A binder at this site faced a problem of mixed chemistry. A helical stretch of the target presented tryptophan, tyrosine and aliphatic side chains among acids and amides, beside a loop bearing lysine and histidine. The binder had to cover the oily groups without leaving the polar ones stranded from water. The target was peptidoglycan-recognition protein 1-like from Macrosteles quadrilineatus, or possibly one domain of it, and the binder was a nanobody.

Target sequence: MYRTLSTQPEKASVVSRAEWGAVEHTGNKPIRHPIIYVFLTINSHAPRCANKEECSRILRDMQDRDMKDGCTDIKYNFLIGDDGTIYEGRGWNFRPHHLDQFPSMDGQMLDFACIGNFRKELRPDAMYDAQWKLLNLGIELKYLAKHAHYW

Starting nanobody: QVKLEESGGGLVQAGGSLRLSCAASERTVSRYAMAWFRQAPGAEREFVAVIYSSGRRTYYADSVKGRFTISRDNAKVTVYLQMNNLKREDTAVYFCAVSKKRFPTGYKETYDYWGQGTQVTVSS

Co-folded model of the target and the binder:
């Protein structure tokens, strides 16, 4: 029994769509599991946020803008705030928004974002910790392949 | 081509301490994450601890948190595992590992190079 804390779902630290106030998606497509391509976006167009209330407001604004721009939902599967809190975007079961030149990856791609612009700043340690936890959880729950490729 | 050589294993009584070392043959390993895994007889190889190249970020299996400390010396290209308050359940062959991956995990499949292992035996 090496996983007492891991049997407690990482979802205890993951803020659900309902909790941050997401609206329903308009046509997200399912992922083919296991996910074998992982993409991390470290320069979003959103401001940084330090806590759940602030990040939830920013996520609602992000979702609204993304959907107004033609997306079916907020673009990312998961999002991470300054304090390391993980927010459920499209989750483990729906494809991220991706109009990239890699269409063969769409069905098995996960995309998650750090909230904020980090072009001139290092991400807080808490974001790296959240990244570690999310990836290990994905493998444990069998959503993410153990041999996944990371961009 | 990268060779990893573990040392410091042995027999110790429960409650005791050991320090493991693992030296890498290539200077370039100082740029990669280094980790310890262990394998008890008849079991799968399991994650113990990882330290990223800067030495700032470390992660531990729940079963060893608070008792084990991973550290590294990049000048010597060596990773260490300080094991305190050892228990019978810690008896295993301990393996040093290196990952070239951007985001190594606690799963052995994200590690590229492995040592031959050093035996740690904890007696009651």
């Amino acid at each position: 029994m090496y996983r007492t804390l891991s049997t407690q779902p990482e979802k205890a630290s993951v803020v659900s769509r309902a909790e941050w106030g997401a609206v329903e998606h308009t046509g997200n497509k399912p992922i083919r599991h296991p996910i074998i391509y992982v993409f991390l976006t470290i320069n979003s167009h959103a401001p940084r946020c330090a806590n759940k209330e602030e990040c939830s407001r920013i996520l609602r604004d992000m979702q609204d803008r993304d959907m107004k721009d033609g997306c079916t939902d907020i673009k990312y599967n998961f999002l991470i705030g300054d304090d390391g809190t993980i927010y459920e975007g499209r989750g483990w079961n729906f494809r991220p928004h991706h109009l990239d030149q890699f269409p063969s990856m769409d069905g098995q791609m996960l995309d998650f974002a750090c909230i904020g612009n980090f072009r001139k700043e290092l991400r807080p340690d808490a974001m790296y910790d959240a990244q570690w936890k999310l990836l290990n959880l994905g493998i444990e729950l069998k959503y993410l392949a153990k041999h996944a490729h990371y961009w | 081509q990268v060779k990893l050589e573990e040392s410091g294993g042995g027999l110790v009584q429960a409650g005791g301490s050991l320090r493991l070392s693992c030296a890498a043959s290539e200077r370039t390993v100082s740029r990669y994450a280094m980790a310890w895994f262990r394998q008890a007889p008849g079991a799968e190889r399991e994650f113990v601890a990882v330290i990223y190249s800067s030495g700032r970020r470390t992660y531990y299996a729940d079963s060893v948190k608070g008792r084990f400390t991973i550290s590294r010396d990049n000048a010597k290209v060596t990773v260490y595992l300080q094991m305190n308050n050892l228990k019978r359940e810690d008896t295993a062959v301990y393996f040093c590992a290196v990952s070239k991956k951007r985001f190594p995990t606690g799963y052995k499949e994200t590690y590229d190079y492995w040592g031959q292992g050093t035996q740690v035996t904890v007696s009651s």

All structures and changes in binding described here were computed, not measured. Residues are numbered sequentially along each chain, without an antibody numbering scheme.

At the start, the nanobody's framework Phe47 and CDR2 Val50 rested against the target's Trp132. The rest of its CDR2 contacts centred on the target's Asp125, Tyr128 and Asp129, while CDR3 reached from Gln131 to the C-terminal loop. Each round mutated the working design, meaning the best nanobody so far, and was judged against it.

## Round 1: Positions 103 and 106

In CDR3, phenylalanine 103 was changed to leucine and glycine 106 to tyrosine. Phe103 had lain against the target's Leu40, Gln131, Leu135 and Tyr150, and the Gly106 backbone had hydrogen-bonded to its Asn136. The pair was predicted to diminish binding sharply and was discarded. No reliable binding arrangement emerged. Loss of a ring, crowding at 106, or both could have been responsible.

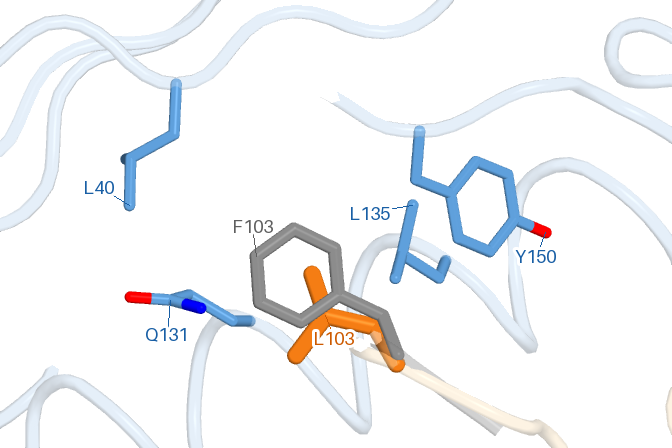
Phenylalanine 103 to leucine near the target's Leu40, Gln131, Leu135 and Tyr150, with the old side chain gray, the new one orange and target residues blue. In every panel, a dashed line is a polar contact in that particular model; the description keeps to bonds found in a majority of the models.

## Round 2: Position 59

Tyrosine 59 to arginine replaced a CDR2 ring that touched the target's Trp132 and Asp129 and hydrogen-bonded to the latter. The modelled interaction became far weaker, so tyrosine stayed. The nanobody could not be placed with confidence. Although arginine can pair with aspartate, a flexible, charged chain was probably a poor substitute for a ring beside the tryptophan.

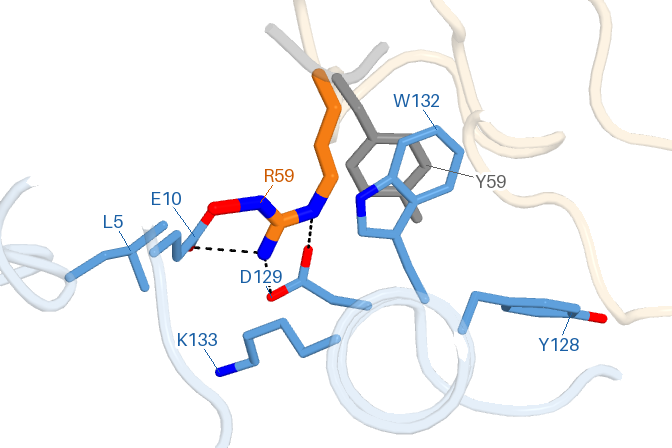
Tyrosine 59 to arginine, with the target's Tyr128, Asp129, Trp132 and Lys133.

## Round 3: Positions 106 and 107

Glycine 106 to leucine was combined with tyrosine 107 to histidine. The glycine had supplied a backbone hydrogen bond to the target's Asn136, and the tyrosine had covered its Asn136, Ile139 and Lys146. This combination was expected to hurt and was dropped. Leu106 kept the bond and pressed against Trp132 and Asn136, but His107 lost Asn136 and the nanobody shifted. The leucine's added contacts may have reflected crowding, though neither mutation could be blamed separately.

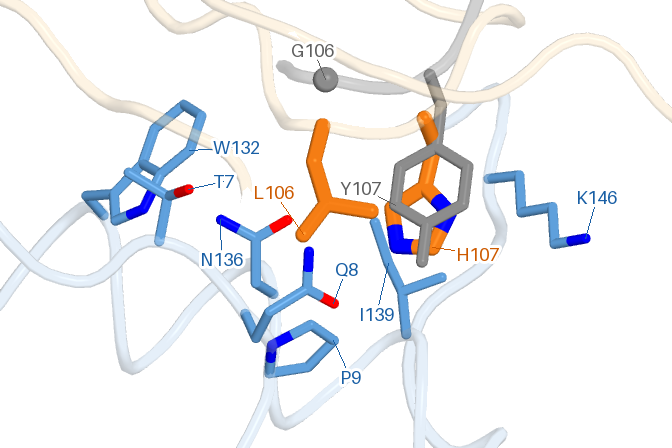
Glycine 106 to leucine and tyrosine 107 to histidine, near the target's Trp132, Asn136, Ile139 and Lys146.

## Round 4: Positions 103 and 105

Phenylalanine 103 to leucine returned, now with threonine 105 to valine. The phenylalanine had sat among the target's Leu40, Gln131, Leu135 and Tyr150, and the threonine against its Ile139. Predicted binding fell steeply, and neither mutation was kept. Again there was no dependable structure. Leu103, shared with round 1, was a suspect but had not been tested alone.

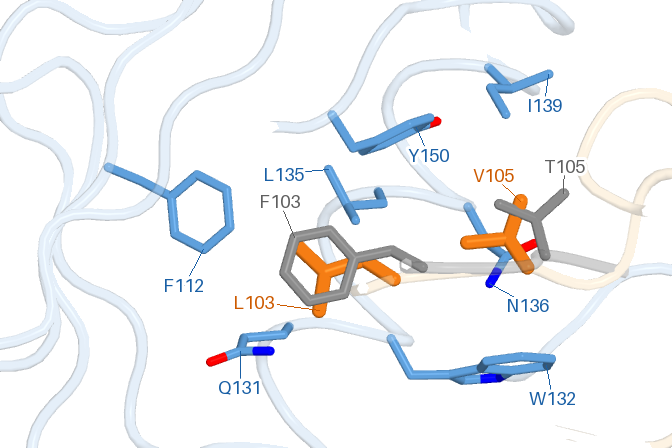
Phenylalanine 103 to leucine and threonine 105 to valine, with the target's Gln131, Leu135, Ile139 and Tyr150.

## Round 5: Position 107

Tyrosine 107 to phenylalanine removed the hydroxyl from a ring lying on the target's Asn136, Ile139 and Lys146. The modelled interaction was essentially unchanged, and the working design retained tyrosine. Phe107 preserved those contacts and also reached the target's Glu140, suggesting that the ring mattered more than its hydroxyl.

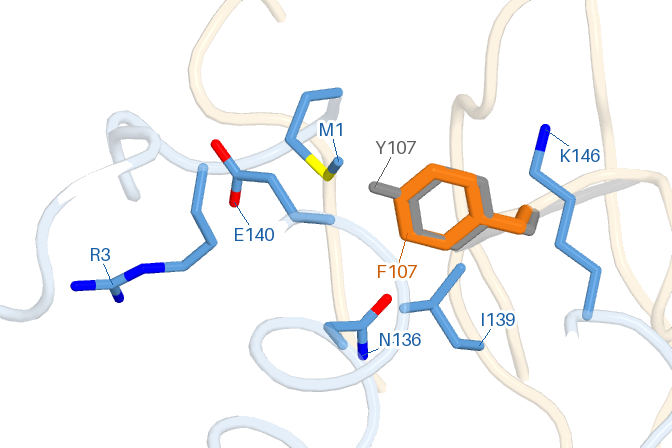
Tyrosine 107 to phenylalanine beside the target's Asn136, Ile139, Glu140 and Lys146.

## Round 6: Positions 52 and 106

Tyrosine 52 to valine, in CDR2, accompanied glycine 106 to alanine. Tyr52 had only grazed the target's Trp132, while Gly106 had bonded through its backbone to the target's Asn136. Together the mutations were predicted to boost binding, and both entered the working design. Val52 made no persistent target contact. Ala106 kept the backbone bond and touched Trp132. Its methyl group plausibly filled a small gap, although removing the bulky Tyr52 may also have contributed.

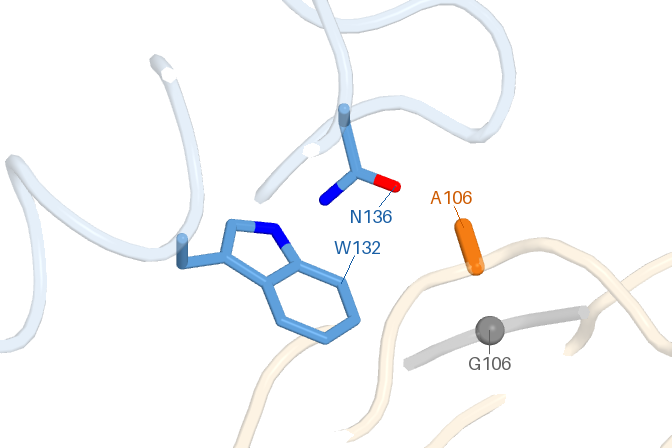
Glycine 106 to alanine, with the target's Trp132 and Asn136.

## Round 7: Position 56

Arginine 56 to tyrosine altered a CDR2 residue that lay against the target's Asp125 and formed a salt bridge with it. The modelled interaction weakened, and arginine was retained. Tyr56 still touched and hydrogen-bonded to Asp125, but a neutral hydroxyl probably could not replace the attraction between opposite charges. The binder's Tyr107 also lost contact with the target's Lys146.

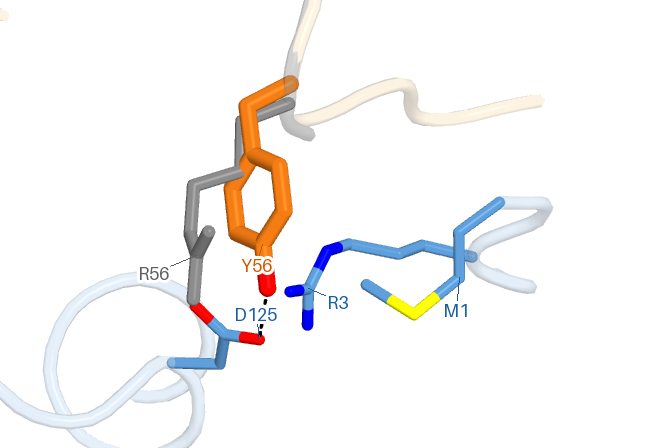
Arginine 56 to tyrosine next to the target's Asp125.

## Round 8: Positions 59 and 103

The mutations were tyrosine 59 to glutamine and phenylalanine 103 to tyrosine. Tyr59 had engaged the target's Asp129 and Trp132, and Phe103 its Leu40, Leu135 and Tyr150. They were expected to hurt considerably and were set aside. Gln59 kept the hydrogen bond to Asp129 and still touched Trp132. Tyr103 met Gln131 and Tyr150 but left both leucines, and the binder's Arg56 lost its salt bridge. A hydroxyl may have suited those oily leucines poorly, but the missing ring at 59 was an equally possible cause.

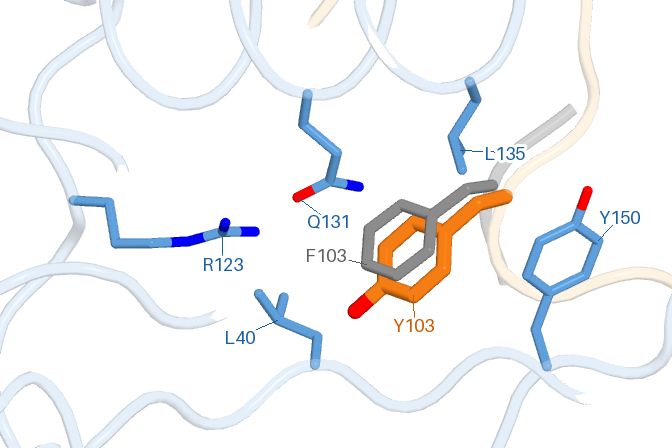
Phenylalanine 103 to tyrosine among the target's Leu40, Gln131, Leu135 and Tyr150.

## Round 9: Positions 57 and 106

Arginine 57 to glutamate was paired with alanine 106 to isoleucine. In the working design, CDR2's Arg57 touched the target's Tyr128 and formed a salt bridge with its Asp125, while Ala106 met its Trp132 and Asn136. A large loss of binding was predicted, and the pair was rejected. The complex had no trustworthy arrangement. Glutamate may have been repelled by the target's aspartates, and isoleucine may have lacked room.

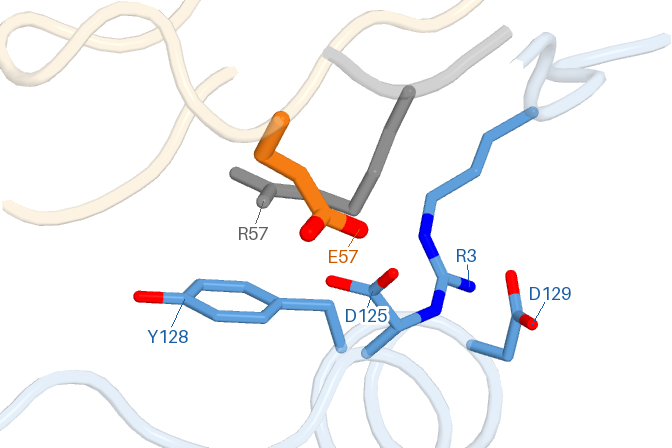
Arginine 57 to glutamate, near the target's Asp125, Tyr128 and Asp129.

## Round 10: Position 110

Threonine 110 to serine removed a methyl group from a CDR3 residue that only brushed the target's Lys146. This was expected to help, and Ser110 joined the working design. The serine remained just as marginal to the interface, so the contacts did not explain the gain.

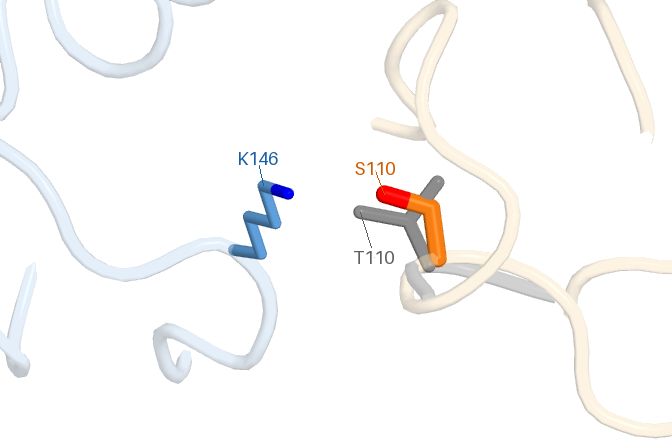
Threonine 110 to serine, with the target's Lys146.

## Round 11: Position 107

Tyrosine 107 to histidine was now tried alone, at a point where the tyrosine rested on the target's Ile139 and Lys146. The mutation was predicted to diminish binding and was not adopted. His107 retained only Ile139. Since phenylalanine had been tolerated, the smaller, more polar imidazole probably offered too little hydrophobic surface.

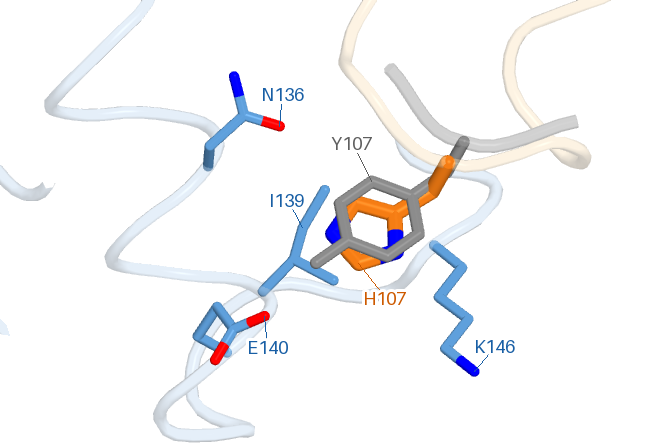
Tyrosine 107 to histidine beside the target's Asn136, Ile139, Glu140 and Lys146.

## Round 12: Positions 103 and 106

Phenylalanine 103 to leucine came with alanine 106 to serine. Phe103 had contacted the target's Leu40, Gln131, Leu135 and Tyr150, and Ala106 its Trp132 and Asn136. The modelled interaction grew weaker, leaving the working design as it was. Ser106 kept alanine's contacts and added a hydrogen bond to Asn136, but Leu103 reached only Gln131 and Trp132. The binder's Arg56 and Arg57 packed less against the target's Asp125, and its Arg102 lost a hydrogen bond to the target's Trp151 backbone. The new bond apparently could not offset these losses.

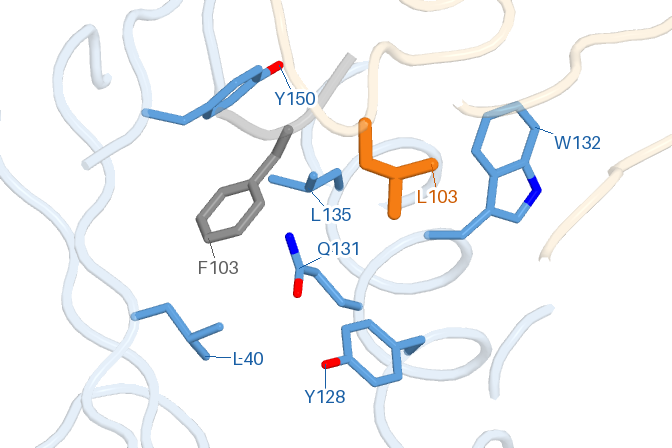
Phenylalanine 103 to leucine, with the target's Leu40, Gln131, Trp132, Leu135 and Tyr150.

## Round 13: Position 106

Alanine 106 to valine enlarged a side chain that touched the target's Trp132, next to the backbone bond with its Asn136. The change was expected to hurt, so alanine remained. Val106 preserved both interactions and also pressed on Asn136, while the binder's Arg57 lost packing against the target's Asp125. The space probably accommodated little more than a methyl group, consistent with the weaker predictions for designs carrying leucine, isoleucine or tyrosine here.

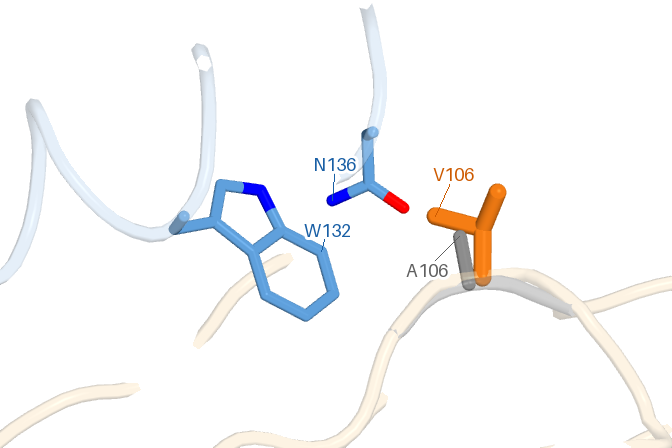
Alanine 106 to valine, near the target's Trp132 and Asn136.

## Round 14: Position 57

Arginine 57 to asparagine shortened and neutralized a residue that lay on the target's Tyr128 and paired with its Asp125. Predicted binding declined, and the mutation was abandoned. The nanobody moved, and Asn57 exchanged both partners for a hydrogen bond to the target's Asp129. The cost could have come from losing the charge, the cover over Tyr128, or both.

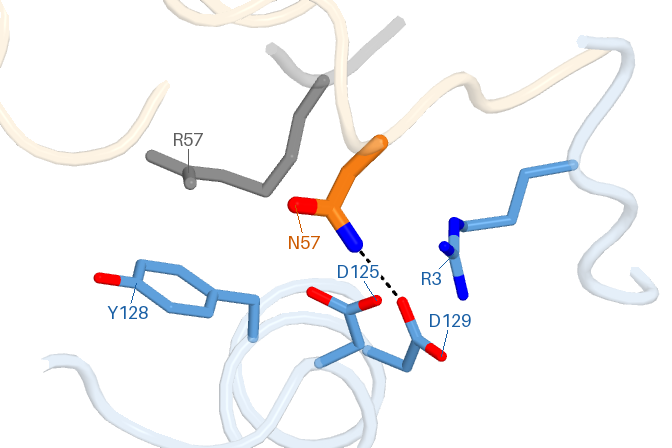
Arginine 57 to asparagine, with the target's Asp125, Tyr128 and Asp129.

## Round 15: Position 101

Lysine 101 to glutamate reversed the charge of a CDR3 residue that scarcely reached the target's Ala148. The modelled interaction stayed about level, and lysine was kept. In a shifted complex, Glu101 hydrogen-bonded to the target's His149 and Tyr150 backbone, and packed against Tyr150, as did the binder's Arg102 and Thr105. Meanwhile its Arg56 and Arg57 lost packing on the target's Asp125. Gains at one edge seemed to cancel losses at the other.

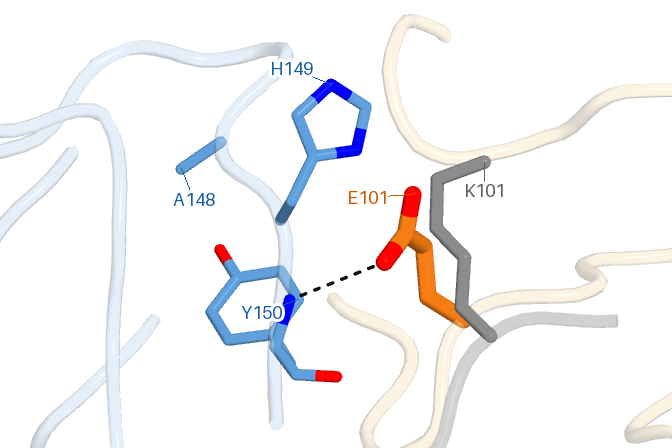
Lysine 101 to glutamate beside the target's Ala148, His149 and Tyr150.

## Round 16: Positions 57 and 105

Arginine 57 to histidine was made together with threonine 105 to serine. Arg57 had engaged the target's Asp125 and Tyr128, and Thr105 its Ile139. The modelled interaction became stronger, and both mutations were carried forward. His57 gave up the salt bridge but kept Tyr128, while Ser105 touched the target's Leu135 instead of Ile139.

The nanobody shifted as well. Its Tyr59 moved its hydrogen bond from the target's Asp129 to the Tyr128 backbone, its Lys101 reached His149, and its Phe103 reached Trp132. Its Arg56 lost packing on Asp125 but kept the salt bridge, and its Arg102 lost the bond to Trp151. The gain may have come from this reseating, and could not be assigned to either mutation. Compared with round 14, it suggested that covering Tyr128 mattered more at position 57 than charge.

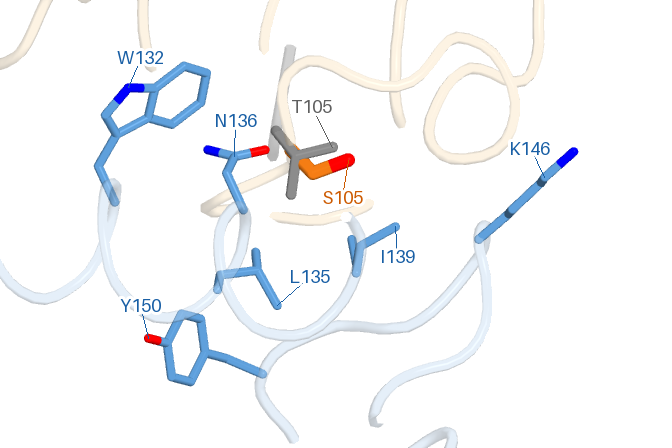
Threonine 105 to serine, with the target's Trp132, Leu135, Asn136 and Ile139.

## Round 17: Positions 59 and 107

Tyrosine 59 to tryptophan and tyrosine 107 to tryptophan enlarged two rings. Tyr59 had touched the target's Asp129 and Trp132 and bonded to its Tyr128 backbone, while Tyr107 had rested on its Ile139. The pair was predicted to diminish binding greatly and was discarded. No credible complex was obtained, perhaps because one or both indoles were too large.

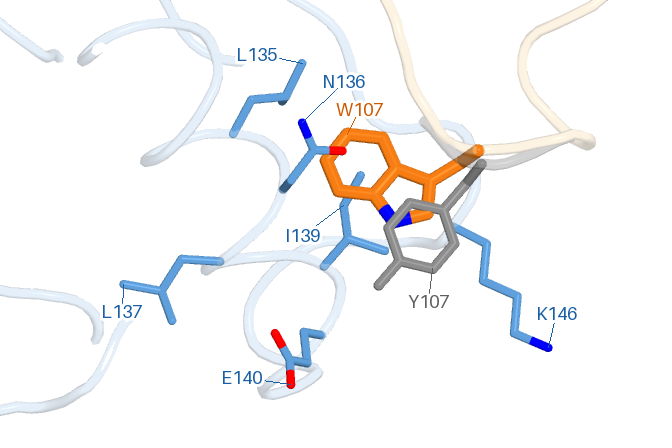
Tyrosine 107 to tryptophan, laid onto the earlier design's pose near the target's Asn136, Ile139, Glu140 and Lys146.

## Round 18: Positions 59 and 105

Tyrosine 59 to asparagine was combined with serine 105 to tyrosine. Tyr59 had met the target's Tyr128, Asp129 and Trp132, and Ser105 its Leu135. These mutations were expected to hurt badly, and the working design stood. The nanobody's placement was too uncertain to assign contacts. Removing the ring at 59 or adding bulk at 105 could each have disrupted the fit.

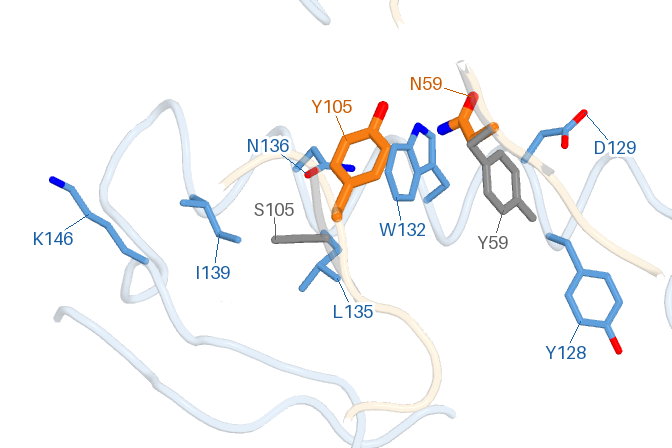
Tyrosine 59 to asparagine and serine 105 to tyrosine, laid onto the earlier design's pose near the target's Tyr128, Asp129, Trp132 and Leu135.

## The final design and its site

The best design overall came from round 16 and carried Val52, His57, Ser105, Ala106 and Ser110. Its interface was confidently modelled, and it was predicted to bind far better than the starting nanobody.

Final nanobody: QVKLEESGGGLVQAGGSLRLSCAASERTVSRYAMAWFRQAPGAEREFVAVIVSSGRHTYYADSVKGRFTISRDNAKVTVYLQMNNLKREDTAVYFCAVSKKRFPSAYKESYDYWGQGTQVTVSS

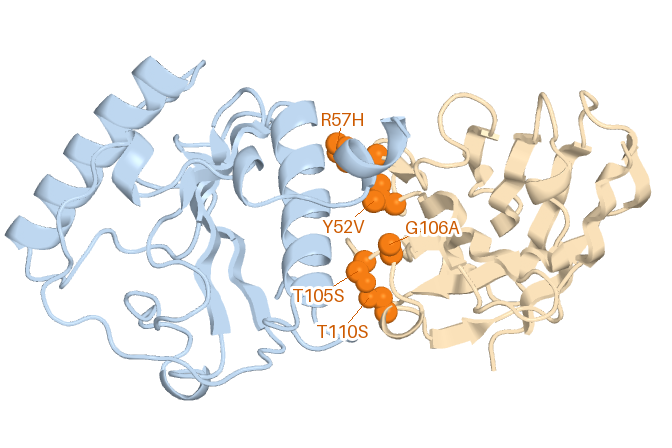
The final complex, with the target pale blue, the binder pale orange and side chains differing from the start shown as orange spheres.

The predictions favored a close, largely hydrophobic fit around the target's Trp132, supplied by the binder's Phe47, Val50, Tyr59, Phe103 and Ala106. Tyrosine at 59 and phenylalanine at 103 outperformed every design that replaced them, although 103 was never changed alone. Position 106 was best served by a small side chain, with its backbone bonded to the target's Asn136, and position 107 by tyrosine or phenylalanine over the target's Ile139.

Toward the edges, the predictions favored arginine at 56 opposite the target's Asp125, and a residue at 57 able to cover its Tyr128, with histidine and Ser105 the best pairing tried. Serine was preferred at 110 for reasons that remained unclear. The changes to avoid were branched or bulky residues at 106, histidine at 107, and loss of the ring at 59 or the charge at 56. Less certainly, the same applied to an acid at 57, bulk at 105 and tryptophans at 59 and 107 together. Added contacts or hydrogen bonds brought no predicted benefit unless the rest of the interface still fitted.